# Mutating a minibinder against a catechol 2,3-dioxygenase-like enzyme

The target was a bacterial catechol 2,3-dioxygenase-like enzyme of the lactoylglutathione lyase family.

Target sequence: MLGNANATPMIAVEELDRARRFYTDVLGAREVGSVGEEVVNLQTGDTRFDIYRSQYAGTNKATALTFSVDDVEAEAAELKGKGIAFEHYDMDGLERQGDVYVAEGMKTAWFKDPDGNILSLIEG

Starting binder sequence: NNGGGEARDRFTDMVDIIIQFIELAIEFKTALYERRIADGESDAAINEVRDSIKRLKALLARYLAMQ

Predicted starting complex, target first:
């Protein structure tokens, strides 16, 4: 049954070494393996995910990964200090304080990896 | 008309991302609502979460209409 199998999310990147450095050095993911020059195996918390080289990098317009964090504002500030530019949208009914969006006390922030994959932080 | 197409595509992507966030917020609030009932919290505390869910659902409807 697939419900008993581990799944590994796959994120397409254009240049593997650049993306590897972003995920490990900027985001703090642990590299737990690799497959030649095509795939890097990463881990954050208890979750495994891979980055892989593909000509289709950056074509996904939806959120690729969401990180659950205790304090979105603190994490966003740390990442901004490392050079990450957070996405800003000015939409009615959605409050934004700096880089962080809030709706009914729920907080989130969005940013991109070097290949344009959309990543998010959420409190929870 | 590449400038117009790019701006429209980014707006559409933005709306989809915001909808996902609002849907997650509603899910978290619904679990909180159920927990407050199970814990026997006051009517005021339970109604506060119910009303928050109502506002999130109204916000969701606004963004869904933008698609």
């Amino acid at each position: 049954m697939l419900g008993n199998a581990n799944a590994t999310p796959m994120i397409a990147v254009e240049e593997l070494d650049r993306a590897r450095r972003f995920y490990t050095d900027v985001l703090g993911a642990r590299e737990v393996g690799s497959v030649g020059e095509e795939v890097v195996n990463l881990q954050t918390g208890d979750t495994r995910f891979d980055i892989y080289r593909s000509q289709y990098a950056g074509t996904n317009k939806a959120t690729a990964l969401t990180f659950s964090v205790d304090d979105v504002e603190a994490e966003a500030a740390e990442l901004k200090g490392k050079g990450i530019a957070f996405e800003h949208y000015d939409m009615d009914g959605l409050e934004r304080q700096g880089d962080v969006y809030v709706a009914e006390g729920m907080k989130t922030a969005w940013f991109k990896d070097p290949d344009g994959n959309i990543l998010s932080l959420i409190e929870g | 008309n590449n400038g117009g197409g790019e701006a429209r595509d980014r707006f559409t992507d933005m709306v989809d991302i915001i909808i996902q966030f609002i849907e997650l917020a509603i899910e978290f609030k619904t679990a909180l609502y159920e927990r407050r009932i199970a814990d026997g919290e006051s009517d005021a505390a339970i109604n506060e979460v119910r009303d928050s869910i109502k506002r999130l659902k109204a916000l969701l409807a606004r963004y869904l209409a933008m698609q």

All structures, and all judgments of whether a mutation raised, lowered or preserved binding, were computed rather than measured.

## Arg55→Lys

Arg55→Lys was predicted to leave the binder neither more nor less potent than the starting design. On the binder's second helix, arginine had formed a salt bridge with target Glu104. Lysine still touched Glu104 but lost the bridge, which therefore seemed dispensable. The mutation was not kept.

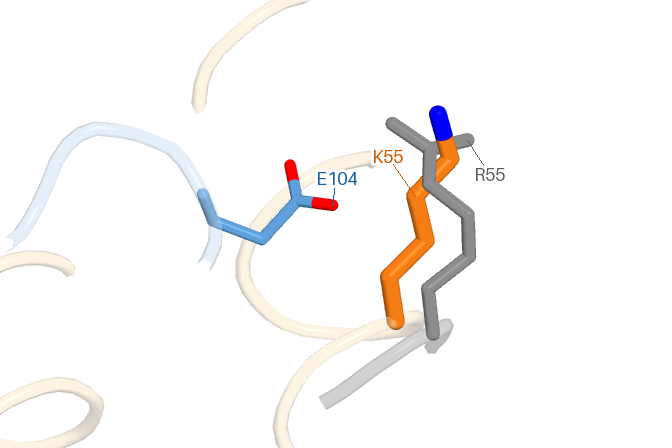
Arg55→Lys is shown with the old side chain in gray, the new one in orange and target Glu104 in blue. Dashes in these pictures mark polar contacts in a single prediction; a bond that most other predictions lack is treated as absent in the text.

## Arg62→Lys

For Arg62→Lys, the prediction was probably no real difference in affinity. This second-helix arginine had only grazed target Asp92, and lysine made similarly faint contact with target Asp92 and Gly93. Either positive side chain appeared to suit this peripheral site, and arginine stayed.

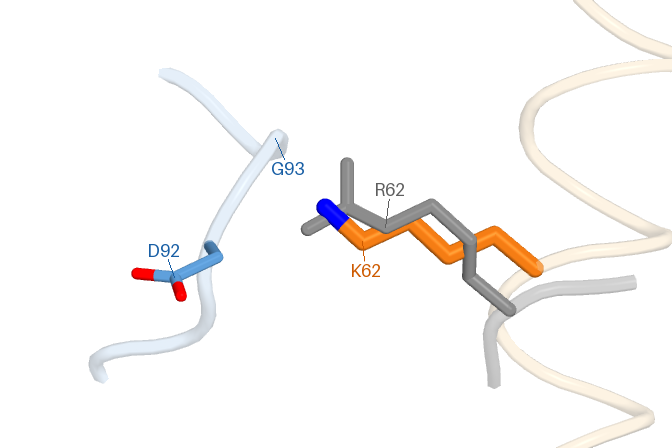
Arg62→Lys is shown beside target Asp92 and Gly93.

## Phe21→Ile

In the modelled complex, the Phe21→Ile variant bound less favorably than the best design so far and was dropped. From the first helix, phenylalanine had nestled among target Leu94, Ala103, Met106, Thr108, Trp110 and Ile122. The smaller, branched isoleucine may have filled this largely nonpolar pocket poorly, although the variant could not be placed reliably enough to tell.

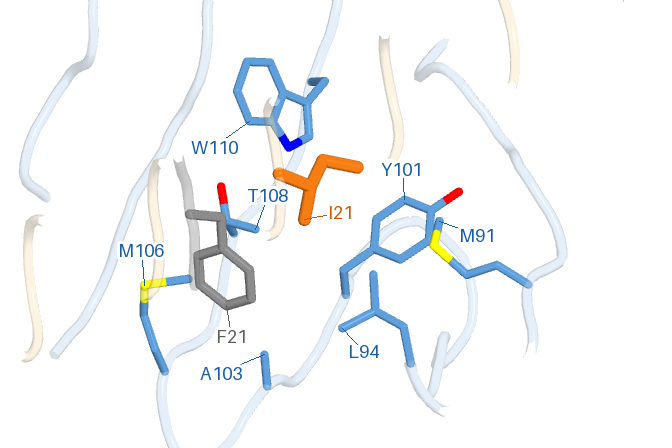
Phe21→Ile is shown among target residues including Leu94, Ala103, Met106, Thr108 and Trp110.

## Asp13→Ile

With Asp13→Ile, interaction with the target was predicted to be favored, and this became the best design so far. Both side chains lay against target Lys61 from the first helix. Despite its opposite charge, aspartate had formed no salt bridge there. Lysine has a long hydrocarbon stem, which may have been better served by an uncharged neighbor that was easier to bury.

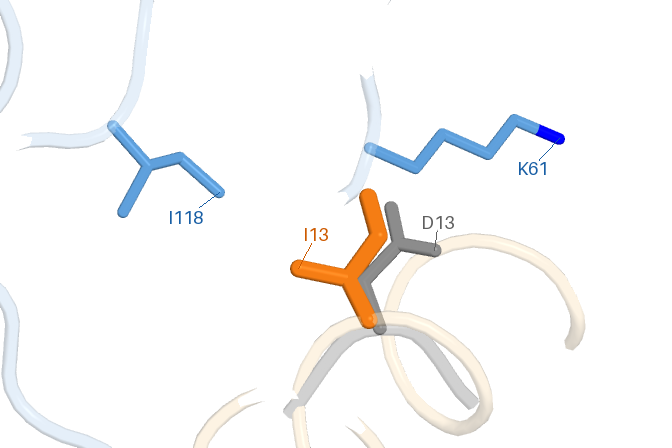
Asp13→Ile is shown with target Lys61 and Ile118.

## Ile13→Tyr

Ile13→Tyr appeared, by computation, to leave the binder about as potent as the best design so far. Tyrosine kept the contact with target Lys61, reached target Tyr89 and Ile118, and hydrogen-bonded to Tyr89. Elsewhere, binder Phe11, Ile17 and Leu56 gained contacts with target Met91, Ile118 and Ala103, respectively. These additions brought no clear benefit, suggesting that removing aspartate had mattered most. Isoleucine was retained.

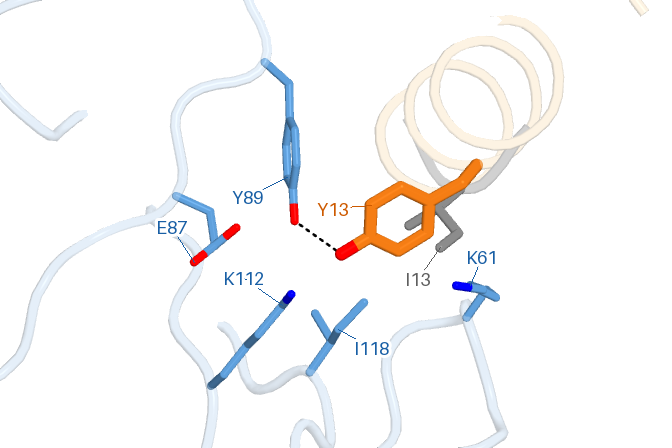
Ile13→Tyr is shown near target residues including Lys61, Tyr89 and Ile118.

## Ala25→Lys

With Ala25→Lys, the binder ranked far below the best design so far in predicted binding, so alanine stayed. Its methyl group had rested against target Met106 from the first helix. The variant gave no dependable bound structure, but a plausible inference was that a long, charged side chain could not fit this close, nonpolar contact.

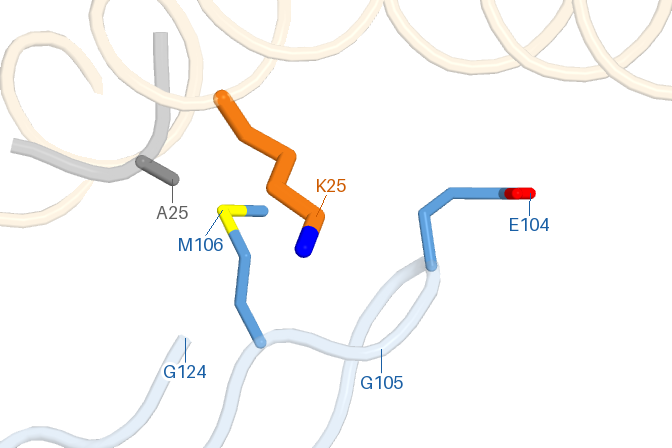
Ala25→Lys is shown with target Glu104, Gly105, Met106 and Gly124.

## Phe21→Leu

Phe21→Leu rendered the binder less potent in the predictions and was discarded. Leucine still met target Thr108 and Trp110 but lost Leu94, Ala103, Met106, Lys107 and Ile122. Binder Ile17 shifted from target Tyr89 to Ile118, and binder Ile18 gained target Trp110, while binder Phe28 and Lys29 stopped resting against target Met106 and Glu104, respectively. Hydrophobicity alone seemed unable to replace the ring's breadth.

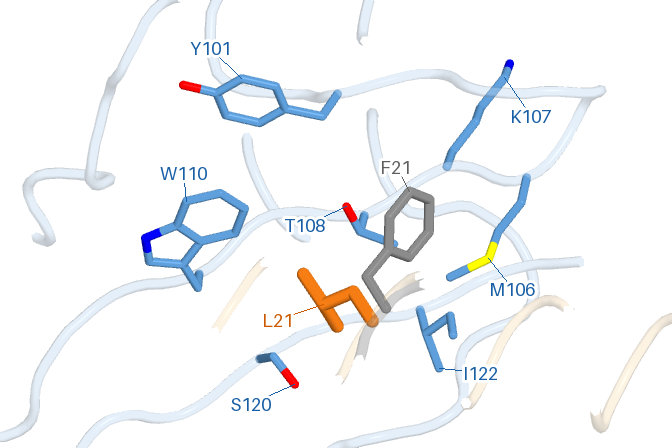
Phe21→Leu is shown among target residues including Met106, Thr108, Trp110 and Ile122.

## Leu59→Ala

The computed verdict on Leu59→Ala was a probable loss in affinity, and leucine was kept. It had reached from the second helix to target Gly93, whereas alanine made no lasting contact. Binder Phe21 also lost touch with target Trp110. Glycine leaves its backbone exposed, and covering that surface apparently required a longer side chain than alanine's.

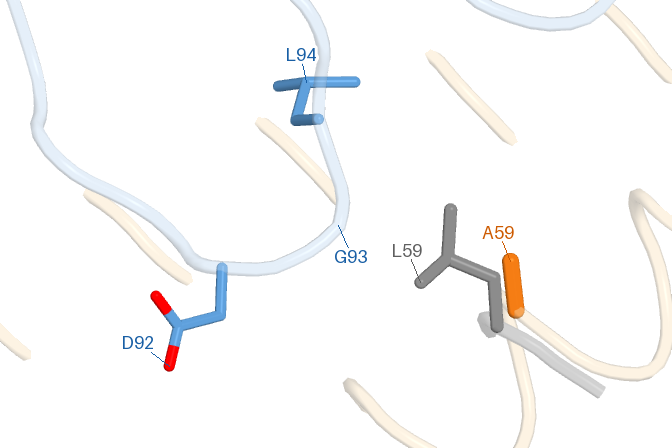
Leu59→Ala is shown beside target Asp92, Gly93 and Leu94.

## Phe28→Tyr

The Phe28→Tyr variant was modelled to bind about as favorably as the best design so far. This first-helix phenylalanine had touched target Met106 and Gly124, and tyrosine retained only Met106. The added hydroxyl seemed tolerated but unhelpful, so the mutation was not carried forward.

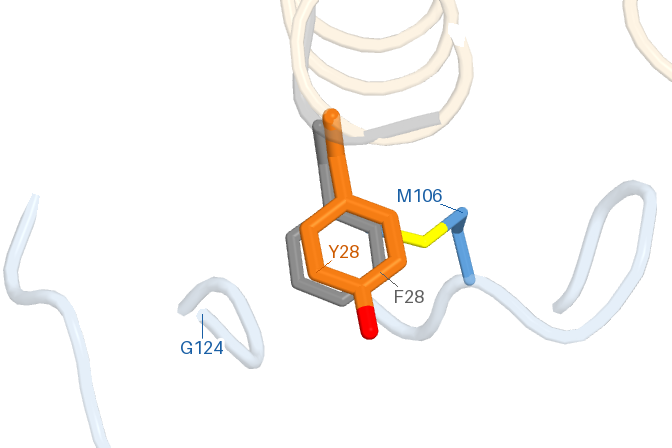
Phe28→Tyr is shown with target Met106 and Gly124.

## Asp39→Asn

Under Asp39→Asn, interaction with the target was predicted to be essentially unaffected. Neither residue at this first-helix position made a persistent target contact, which probably explained why removing the charge mattered little. Aspartate remained.

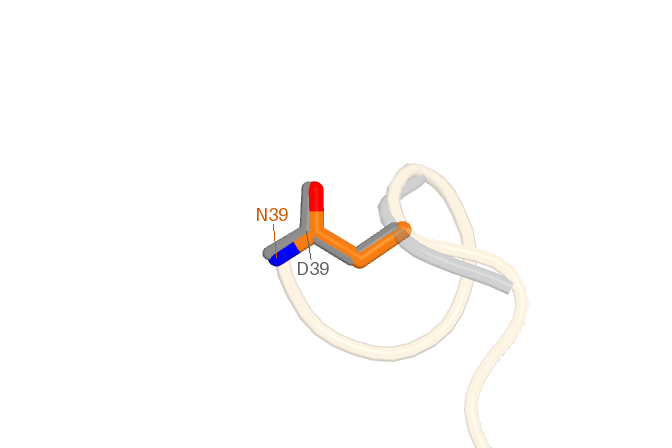
Asp39→Asn is shown with no target residue close enough to draw.

## Leu56→Gln

Predictions suggested that Leu56→Gln made the binder far less potent than the best design so far, and it was rejected. Leucine, on the second helix, had leaned against target Glu104, and the variant had no trustworthy bound arrangement. That contact alone hardly explained so large a loss. A polar amide may have been costly to bury, or may have disturbed packing between the binder's helices.

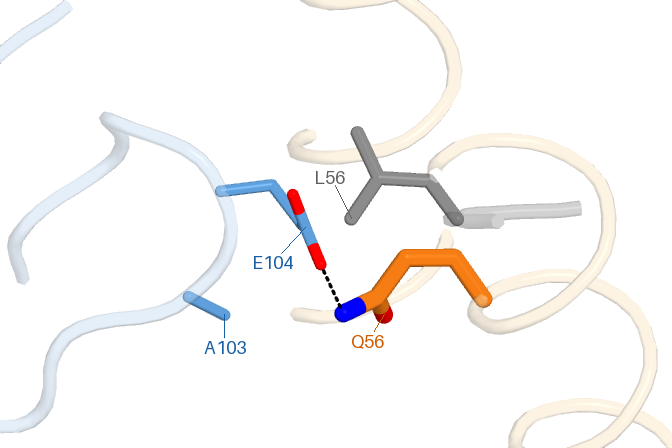
Leu56→Gln is shown beside target Ala103 and Glu104.

## Phe21→Tyr

With Phe21→Tyr, the binder fell below the best design so far in predicted binding. Tyrosine kept target Leu94, Ala103, Thr108 and Trp110 and hydrogen-bonded to the backbone of target Ala103 and Met106. However, it lost packing against target Met106, Lys107 and Ile122, as did binder Lys29 against target Glu104. The new bonds apparently did not repay the cost of accommodating a hydroxyl, and phenylalanine stayed.

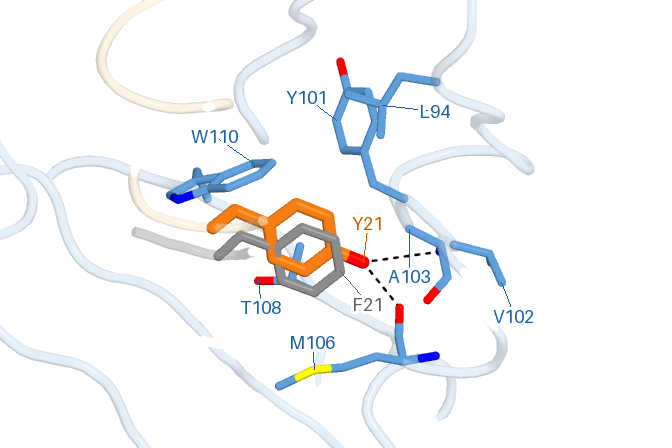
Phe21→Tyr is shown among target residues including Leu94, Ala103, Met106, Thr108 and Trp110.

## Ile17→Met

Ile17→Met made the binder neither more nor less potent in the predictions. From the first helix, isoleucine had contacted target Tyr89 and Trp110, and methionine kept these while adding target Ile118. Either hydrophobic side chain seemed adequate against this aromatic surface, and isoleucine was retained.

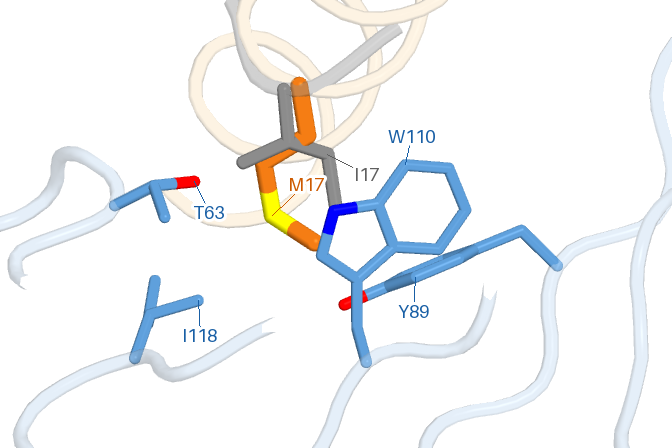
Ile17→Met is shown with target Thr63, Tyr89, Trp110 and Ile118.

## Ile18→Thr

For Ile18→Thr, the prediction was a probable gain in affinity, and it joined Ile13 in the best design so far. This first-helix isoleucine had touched target Met91 and Leu94, whereas threonine touched only Leu94 and made no hydrogen bond to the target. The contacts did not explain the gain, though a smaller side chain may have eased crowding against this target loop.

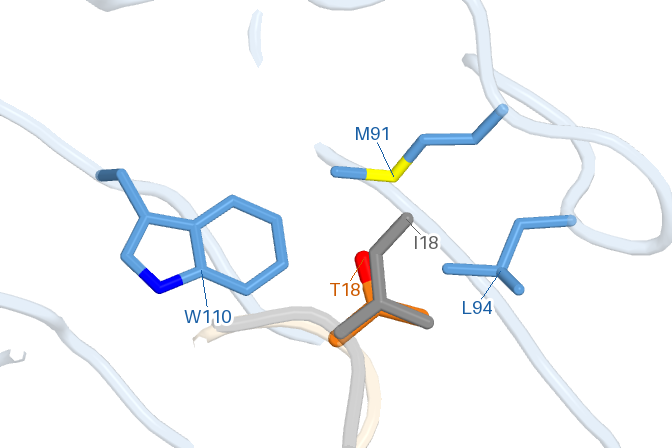
Ile18→Thr is shown with target Met91, Leu94 and Trp110.

## Thr12→Val

In the modelled complex, the Thr12→Val variant bound about as favorably as the best design so far. Neither side chain consistently engaged the target from this first-helix site, so exchanging a hydroxyl for a methyl group presumably had little to act on. Threonine stayed.

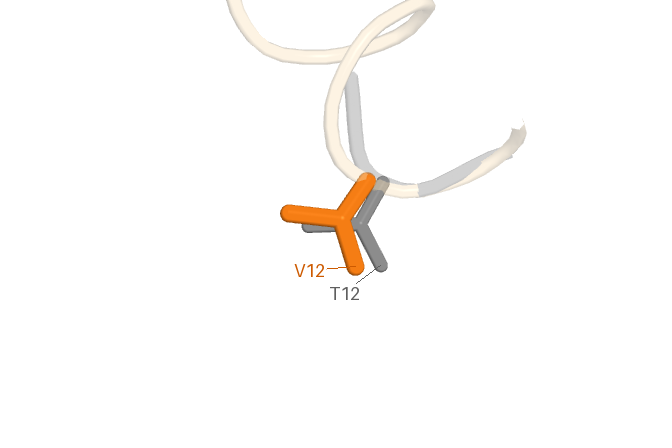
Thr12→Val is shown without target residues, as none lay near enough to draw.

## Asp16→Asn

With Asp16→Asn, interaction with the target was predicted to be strongly favored, giving a new best design so far. Aspartate, on the first helix, had merely brushed target Ala62. Asparagine settled against it and hydrogen-bonded to the backbone of target Lys61. Binder Thr12 gained contact with target Lys61, and binder Ile13 with target Tyr89 and Ile118, although binder Arg10 lost a salt bridge to target Glu87.

Unlike a carboxylate, an amide can donate a hydrogen bond, and it is easier to withdraw from water. Both properties may have helped the helix seat against this target loop.

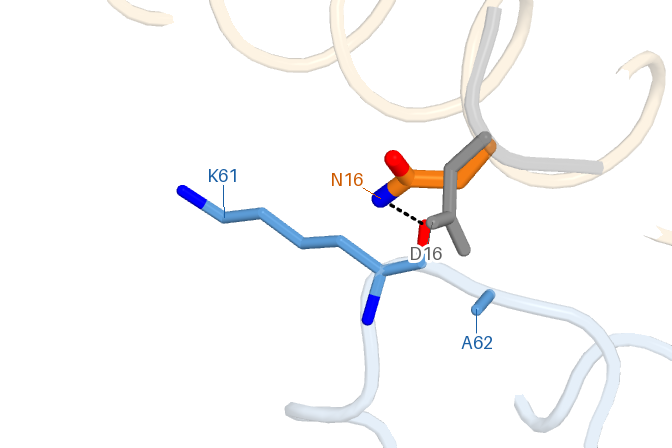
Asp16→Asn is shown beside target Lys61 and Ala62.

## Gln20→Ile

Gln20→Ile appeared, by computation, to make the binder less potent than the best design so far and was dropped. This first-helix glutamine had lain against target Thr63, hydrogen-bonding to its backbone and side chain. Isoleucine only skimmed target Ala62 and Thr63, and its inability to form those bonds probably accounted for the loss.

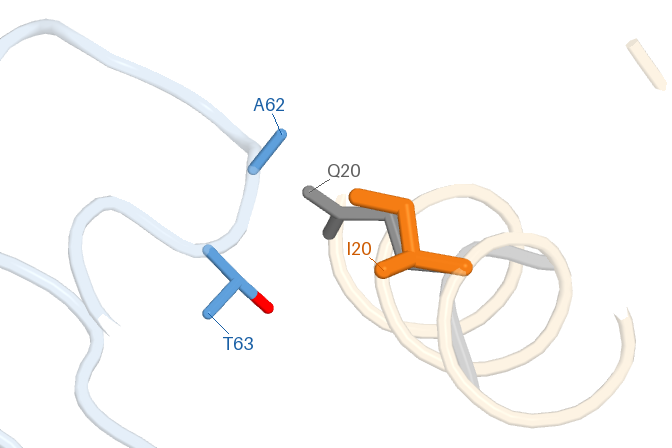
Gln20→Ile is shown beside target Ala62 and Thr63.

## Phe28→Ile

With Phe28→Ile, the binder ranked alongside the best design so far in predicted binding. Phenylalanine had by then been touching target Met106, Ile122 and Gly124, while isoleucine kept only Met106. As with tyrosine, covering the methionine seemed sufficient. The mutation was not adopted.

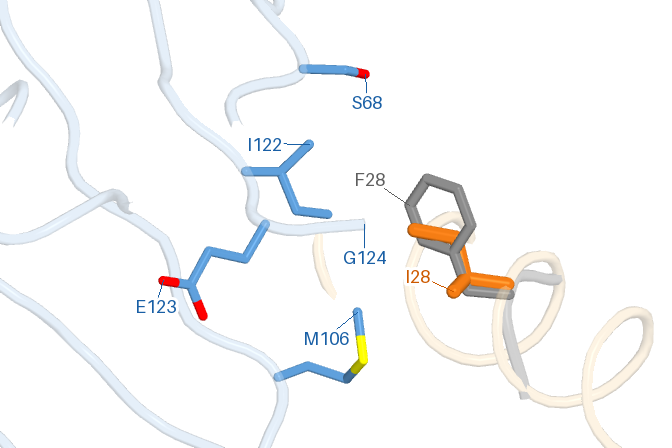
Phe28→Ile is shown near target residues including Met106, Ile122 and Gly124.

## Glu6→Asp

Glu6→Asp left the binder's predicted potency about the same. It shortened a side chain early in the first helix while preserving the charge, and neither version held a stable contact with the target. Glutamate remained.

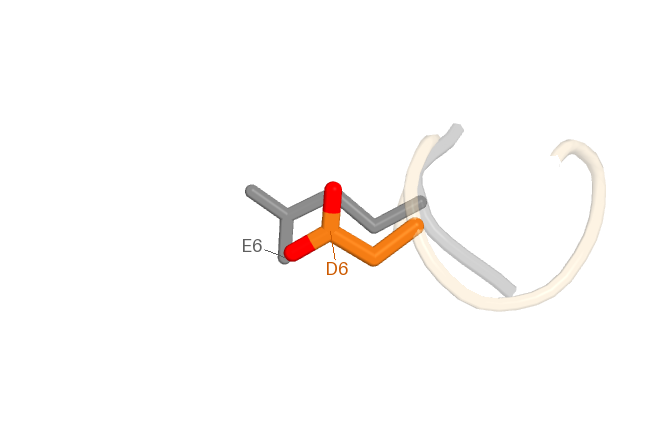
Glu6→Asp is shown with no target residue within drawing range.

## The best design overall

The best design carried Asp13→Ile, Asp16→Asn and Ile18→Thr. It ranked far above the starting design in predicted binding, and its interface was modelled with confidence.

Final binder sequence: NNGGGEARDRFTIMVNITIQFIELAIEFKTALYERRIADGESDAAINEVRDSIKRLKALLARYLAMQ

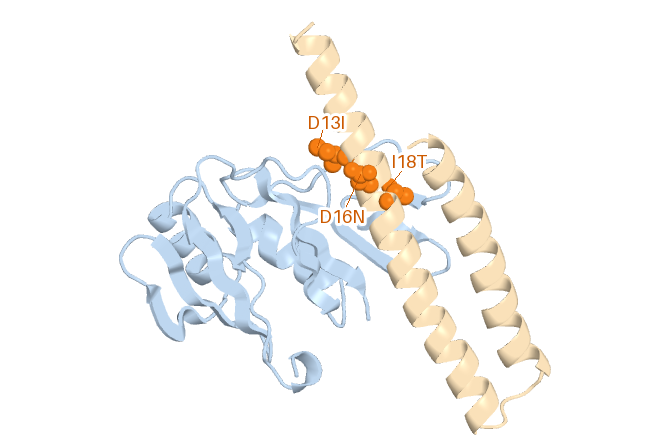
The whole final complex is shown with the target in pale blue, the binder in pale orange and the side chains that differ from the start as orange spheres.

## What this target wanted from a binder

The predictions favored phenylalanine at binder position 21, in the pocket around target Leu94, Met106, Thr108 and Trp110. Around it, they preferred a small alanine at 25 against target Met106, and leucines at 56 and 59 against target Glu104 and Gly93. Other nonpolar sites were more permissive: binder position 17 accepted isoleucine or methionine, and 28 accepted phenylalanine, tyrosine or isoleucine. At binder position 18, the smaller threonine was preferred to isoleucine for uncertain reasons.

Along the target loop from Lys61 to Thr63, the predictions favored isoleucine or tyrosine at binder position 13, together with hydrogen-bonding amides: asparagine at 16 and glutamine at 20. Binder Asp9, Lys29, Ser52 and Tyr63 also made polar contacts with the target but were never varied. Conservative mutations at binder positions 6, 12, 39, 55 and 62 made little difference.

The predictions argued most strongly against lysine at binder position 25, glutamine at 56 and aspartate at 16. They also disfavored aspartate at 13, isoleucine at 20, alanine at 59, and any of isoleucine, leucine or tyrosine at 21.